Target, a BrnT family toxin: MYNYAYNIQMAYQWDNNKAATNLRKHGIDFADAVSVFSDDLAITIPDERFNEERFITIGVDALGRVLVVIYTWRDQEIRLISARPATRQEQRQYFEG

Starting antibody Fv, with the heavy (HC) and light (LC) chains each numbered sequentially: VH: EVQLVQSGAEVKKPGESLKISCKGSGYSSTFLALGWVRQMPGKGLEWMGIILSGISDIRYSPSFQGQVTISADKSITTAYLQWSSLKASDTAMYYCAREWSSDDERIFHWGQGTLVTVSS VL: DIVMTQTPLSSPVTLGQPASISCRSSQSLLDDEGDIELYWLQQRPGQPPRLLIYEVSNLASGVPDRFSGSGAGTDFTLKISRVEAEDVGVYYCMQLLDIPETFGGGTKVEIK

All structures and binding effects described here were predicted by computation, and none was measured experimentally.

## Round 1

HC S101K, LC E33D and LC L96M were applied to the starting design. HC S101 had shared a backbone hydrogen bond with target K25, LC E33 had engaged target K25, H26, R49 and S82, and LC L96 had contacted target R24. Predicted binding was stronger, and this variant became the running best.

The shorter LC D33 kept a salt bridge to target K25 and added a hydrogen bond to target S82. LC M96 preserved the leucine's contacts, while HC K101 lost the backbone bond. No single change could be credited.

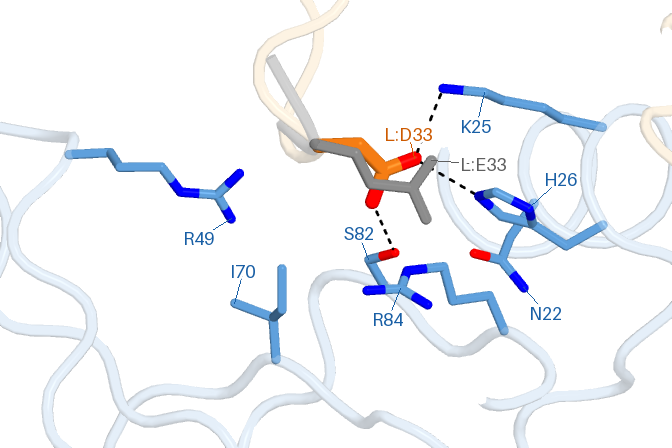
LC E33D, with the old side chain in gray, the new in orange, and target residues including K25, H26 and S82 in blue. Each close-up shows one of several predicted models, with close polar atoms joined by dashes; the text follows the consensus of the predictions, so the two can differ.

## Round 2

HC I50L was combined with LC D31G, D33S and G34A. HC I50 had rested against target R24, both aspartates had formed salt bridges with target K25, and LC G34 had grazed target R49 and F50. The predicted loss was large, and the variant could not be placed reliably on the target. Removing two carboxylates from around one lysine was a plausible cause.

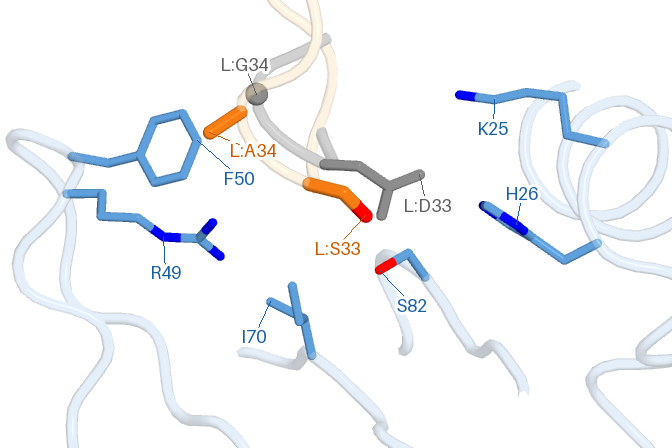
LC D33S and G34A with target K25, H26, R49 and F50.

## Round 3

The changes were HC K101Y, LC D32I and LC D33H. HC K101 had only brushed target K25, whereas LC D32 had paired with target K18 and R54, and LC D33 with target K25. Predicted affinity decreased sharply, and no dependable binding mode emerged. Neither isoleucine nor histidine supplies a negative charge, so this basic patch was probably left short of partners.

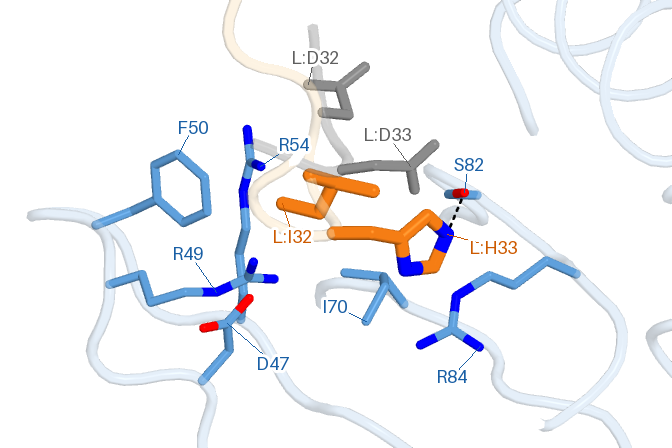
LC D32I and D33H with target R49, F50, R54 and S82.

## Round 4

HC S53L altered a CDR-H2 residue that had no persistent contact with the target. The change was predicted to strengthen binding and was carried forward.

The leucine made no lasting target contact either. Elsewhere, HC K101 settled against target K25, and LC M96 lost its packing with target R24. The contacts did not explain the gain, although an effect on loop shape was possible.

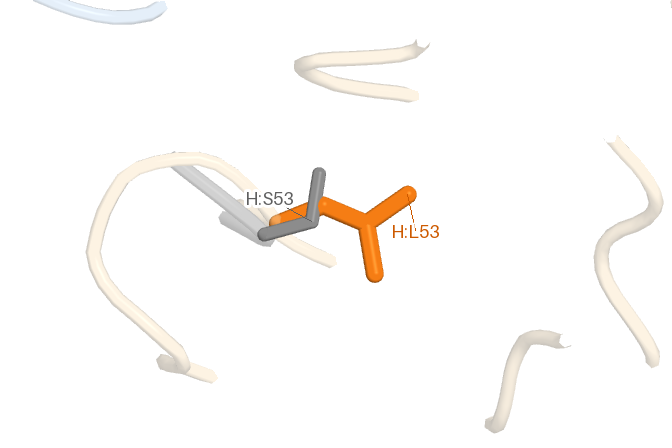
HC S53L, with no target residue near enough to be drawn.

## Round 5

HC L32I, R59H and R106E accompanied LC D31Y. HC L32 had touched target G27, HC R59 had hydrogen-bonded to target N16 and N17, and HC R106 had lain near the like-charged target R24 and K25. LC D31 had paired with that lysine. The modelled interface deteriorated greatly, leaving the complex uncertain. Losing the salt bridge may have outweighed any relief of charge repulsion, though no change was isolated.

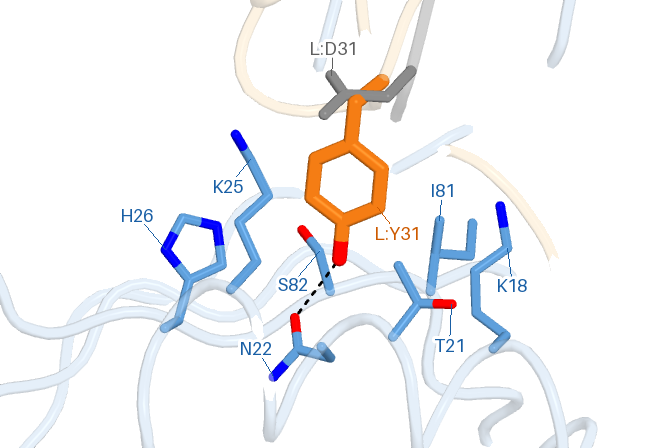
LC D31Y with target K18, T21, N22 and K25.

## Round 6

HC S102K replaced a CDR-H3 serine that had no regular target partner. Predicted binding was weaker than for the running best. The lysine found no partner either, while HC R106 came to rest against target K25. Extra positive charge near a basic surface may have been unfavorable.

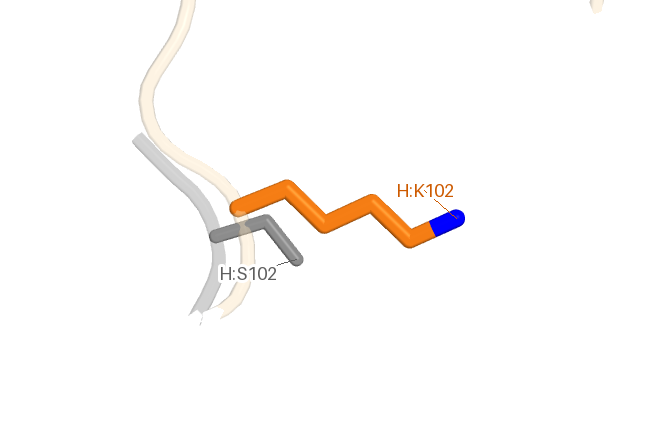
HC S102K, with no target residue within drawing distance.

## Round 7

HC G54E and D103G were joined by the reversions LC D33E and M96L. HC G54 had skimmed target L23 and D29, and HC D103 had made no sustained contact. LC D33 had engaged target K25, H26, R49 and S82, and the LC M96 backbone had bonded to target R24. Predicted affinity was essentially unchanged, and the running best was retained.

LC E33 and L96 maintained those polar contacts, and neither new HC residue engaged the target. Either acid therefore appeared acceptable at LC 33, as did leucine or methionine at LC 96.

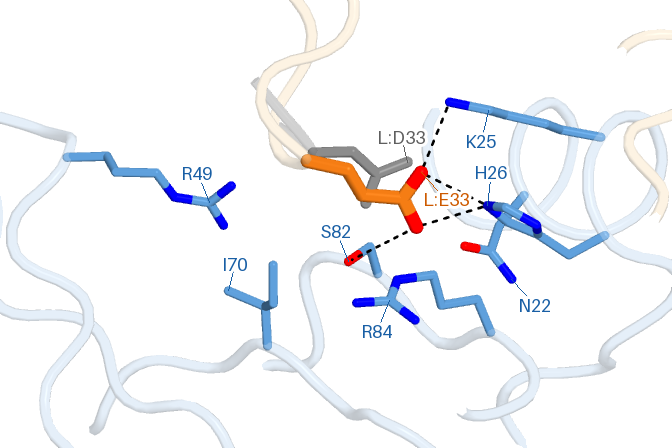
LC D33E with target K25, H26, R49 and S82.

## Round 8

LC D33E and M96L were tried again, now with HC F31I and K101I. The LC residues had the contacts described in round 7. HC F31 had no stable contact in the running best, while HC K101 had lain against target K25 and bonded to its backbone. The set was predicted to weaken binding substantially.

HC I101 kept the backbone bond but lost the packing, HC I31 stayed unengaged, and LC E33 lacked the bond to target R49. Because the LC pair had been tolerated before, the HC changes were the likelier cause.

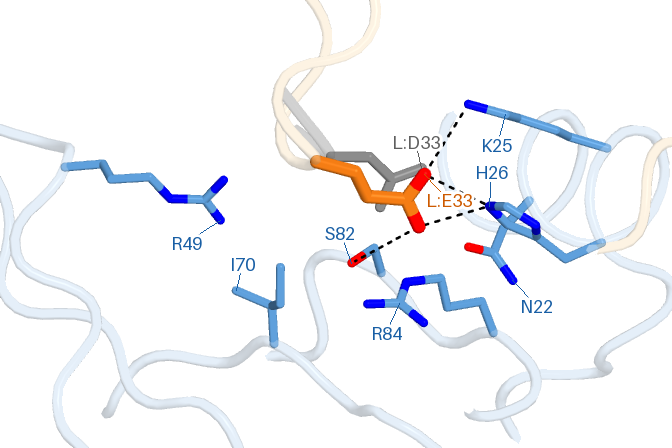
LC D33E beside target N22, K25, H26, R49 and S82.

## Round 9

This round combined HC G54Q, W100A and K101I with LC M96A. HC G54 had lightly touched target L23 and D29, and HC W100 target R24 and K25. HC K101 and LC M96 had made backbone bonds to target K25 and R24, respectively. A large predicted loss followed.

HC A100 lost contact, and HC I101 leaned on target K25 and H26 without the backbone bond. LC A96 kept its bond, and HC Q54 still grazed target L23. HC K101I was common to this loss and the previous one, but was never tested alone.

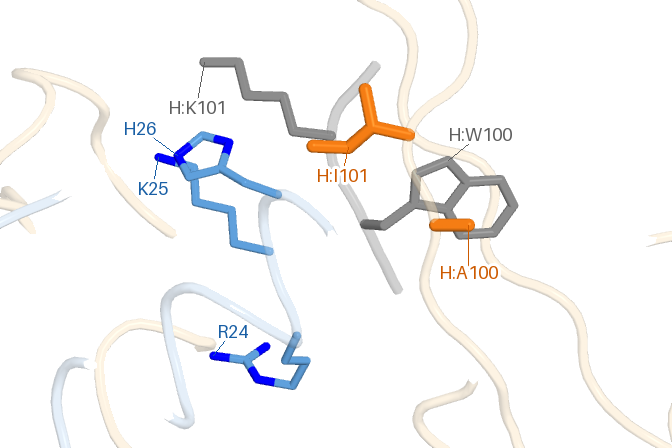
HC K101I and W100A with target R24, K25 and H26.

## Round 10

HC W100P was introduced with LC L97V, D98T and P100Y. HC W100 had marginal contact with target R24 and K25, as had LC L97 and D98 with target T21 and R24. LC P100 had no consistent partner. The modelled interface improved, and all four changes entered the running best.

The LC T98 backbone hydrogen-bonded to target R24, and LC Y100 just reached target N17. HC P100 and LC V97 remained peripheral. The backbone bond to target K25 passed from HC K101 to HC S102, while HC K101 left that like charge and rested on target H26. Proline may have reshaped CDR-H3, but its effect could not be separated from the others.

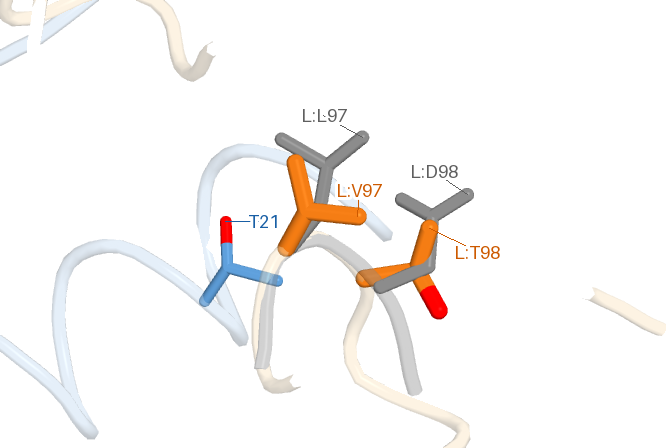
LC D98T and L97V with target T21.

## Round 11

The changes were HC I55N, HC S102W and LC T98W. HC I55 had contacted target L23, HC S102 had hydrogen-bonded to target K25 and H26, and the LC T98 backbone to target R24. Predicted affinity decreased.

HC N55 and LC W98 retained their predecessors' contacts. HC W102 kept the bond between backbones and lay against target H26 and P85, but lost the serine's other hydrogen bonds. Added bulk apparently did not make up for the hydroxyl, although the other changes may have contributed.

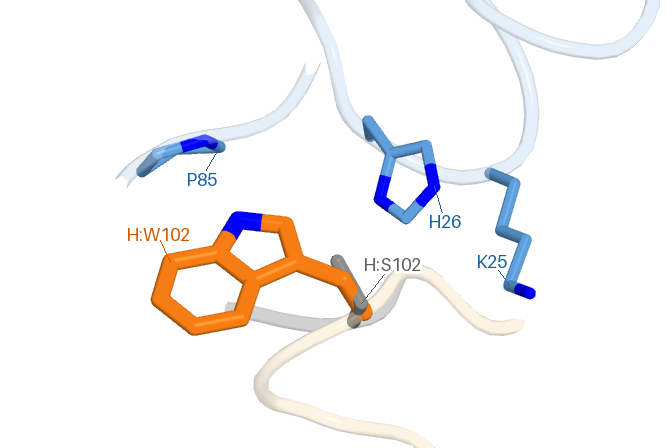
HC S102W with target K25, H26 and P85.

## Round 12

HC S102N was combined with LC D31E, D32W and D35S. HC S102 had bonded to target K25 and H26. LC D31 and D35 had formed salt bridges with target K25, and LC D32 with target K18 and R54. Predicted binding was much weaker, with no trustworthy arrangement of the complex. Stripping two acids from CDR-L1 was the most likely explanation.

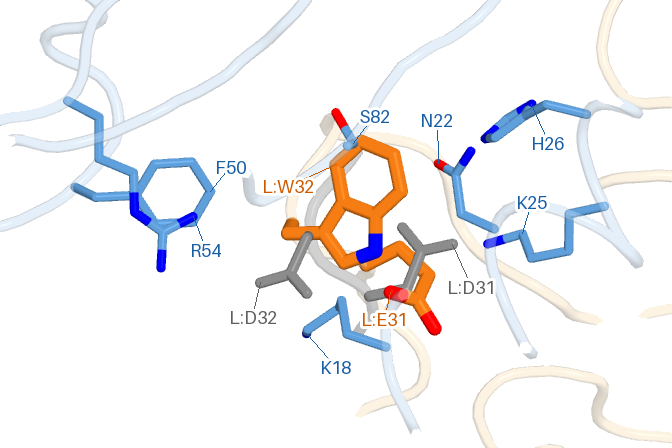
LC D32W and D31E with target K18, K25 and R54.

## Round 13

HC A33L accompanied LC D31E, G34D and Y100N. HC A33 had sat against target R24, and LC D31 had paired with target K25. LC G34 had brushed target R49 and F50, and LC Y100 target N17. The modelled interface deteriorated severely, and the antibody's position was unresolved. No acid had been removed, so crowding at the alanine or glycine, or a misplaced carboxylate, may have been responsible.

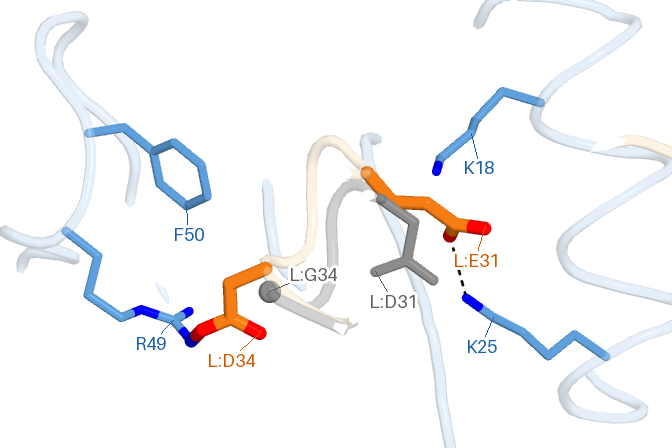
LC G34D and D31E with target K18, K25, R49 and F50.

## Round 14

LC I99R replaced a CDR-L3 isoleucine that had nestled against target A20 and R24. This change alone was predicted to weaken binding greatly, and no reliable complex was obtained. Arginine probably disrupted the nonpolar contact while bringing a positive charge next to target R24.

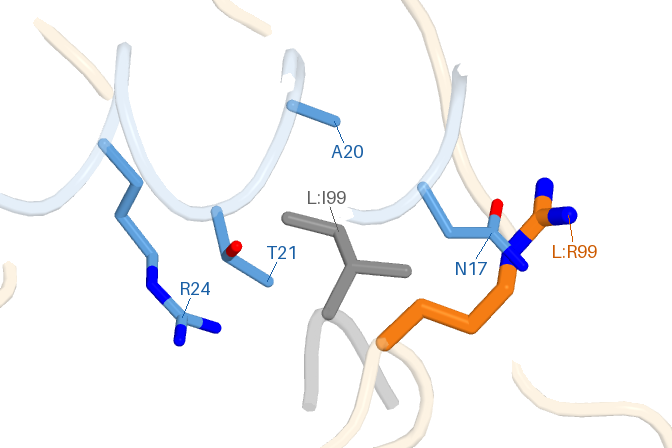
LC I99R, overlaid on the earlier design's pose, with target N17, A20, T21 and R24.

## Round 15

LC D33N exchanged an acid for an amide of similar shape. The aspartate had formed a salt bridge with target K25 and hydrogen bonds with target H26, R49 and S82. The result was a predicted loss.

LC N33 still bonded to target R49 and S82, but no longer to target K25 or H26. With size nearly constant, this pointed to the negative charge as the useful feature.

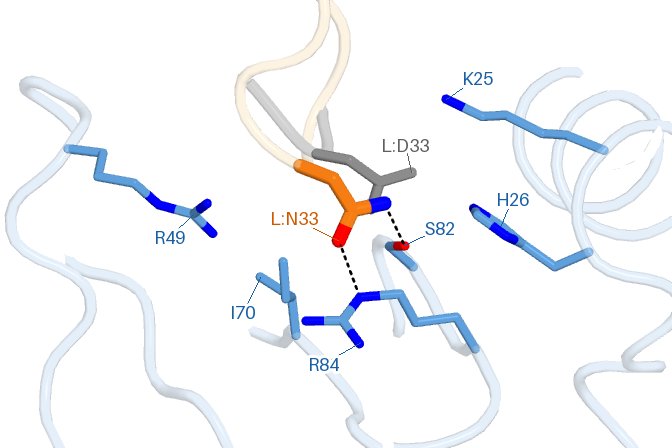
LC D33N with target K25, H26, R49 and S82.

## Round 16

LC D35W, T98Y and I99Y introduced three aromatic side chains. LC D35 had paired with target K25, the LC T98 backbone had bonded to target R24, and LC I99 had touched target A20 and R24. Predicted affinity decreased steeply, and the binding mode was undetermined. The missing acid and added bulk against the target helix were both plausible causes.

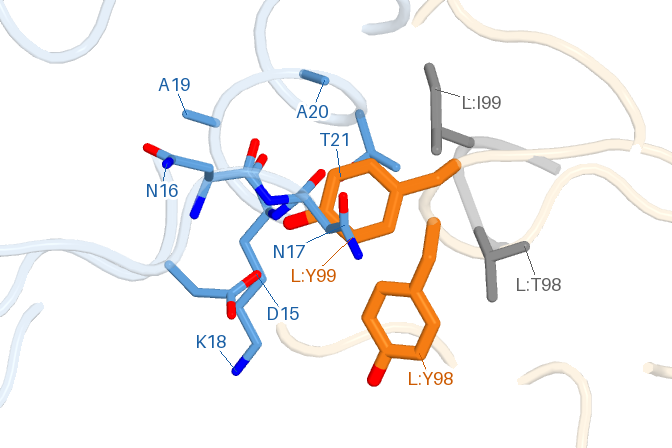
LC I99Y and T98Y, overlaid on the earlier design's pose, with target N17, K18, A20 and T21.

## Round 17

HC R59T shortened a CDR-H2 residue that had hydrogen-bonded to target N17. Predicted binding was weaker.

The threonine bonded to target R24 instead, and LC I99 gained contacts with target N17 and R24. However, HC L52, E99 and K101 lost their packing against target A20, R24 and H26, respectively. The long arginine may have helped seat the heavy chain.

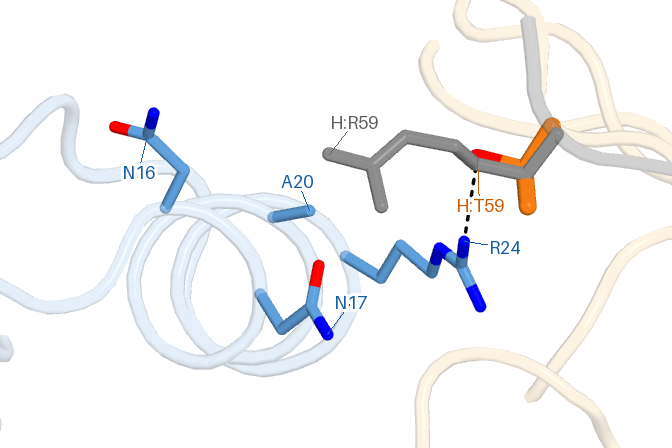
HC R59T with target N16, N17, A20 and R24.

## Final design and target preferences

The overall best design came from round 10, and its predicted binding was far stronger than that of the start. It carried HC S53L, W100P and S101K, together with LC E33D, L96M, L97V, D98T and P100Y.

Final sequence: VH: EVQLVQSGAEVKKPGESLKISCKGSGYSSTFLALGWVRQMPGKGLEWMGIILLGISDIRYSPSFQGQVTISADKSITTAYLQWSSLKASDTAMYYCAREPKSDDERIFHWGQGTLVTVSS VL: DIVMTQTPLSSPVTLGQPASISCRSSQSLLDDDGDIELYWLQQRPGQPPRLLIYEVSNLASGVPDRFSGSGAGTDFTLKISRVEAEDVGVYYCMQMVTIYETFGGGTKVEIK

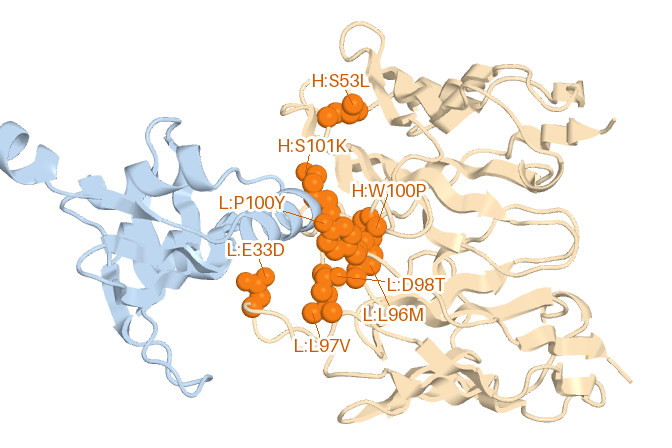
The final complex, with the target in pale blue, the binder in pale orange and side chains that differ from the start as orange spheres.

Above all, the predictions favored well-placed acids facing the target's basic surface. LC D31, D33, D35 and E37 surrounded target K25, LC D32 paired with target K18 and R54, and LC E101 with target R24. At LC 33, aspartate or glutamate appeared suitable, whereas asparagine gave a predicted loss.

Around these charges, the favored design set nonpolar side chains against target A20, L23 and R24, using HC F31, A33, I50, L52 and I55 and LC M96 and I99. It also kept arginine at HC 59 to reach target N17, and a small hydrogen-bonding serine at HC 102 for target K25 and H26. Leucine was preferred to serine at HC 53 despite making no lasting contact.

The predictions argued against removing CDR-L1 acids, adding positive charge at LC 99 or HC 102, and exchanging HC R59 for threonine. Larger residues at HC 33 or LC 34, tyrosine at LC 99 and isoleucine at HC 101 also appeared unfavorable, though only in combination with other changes.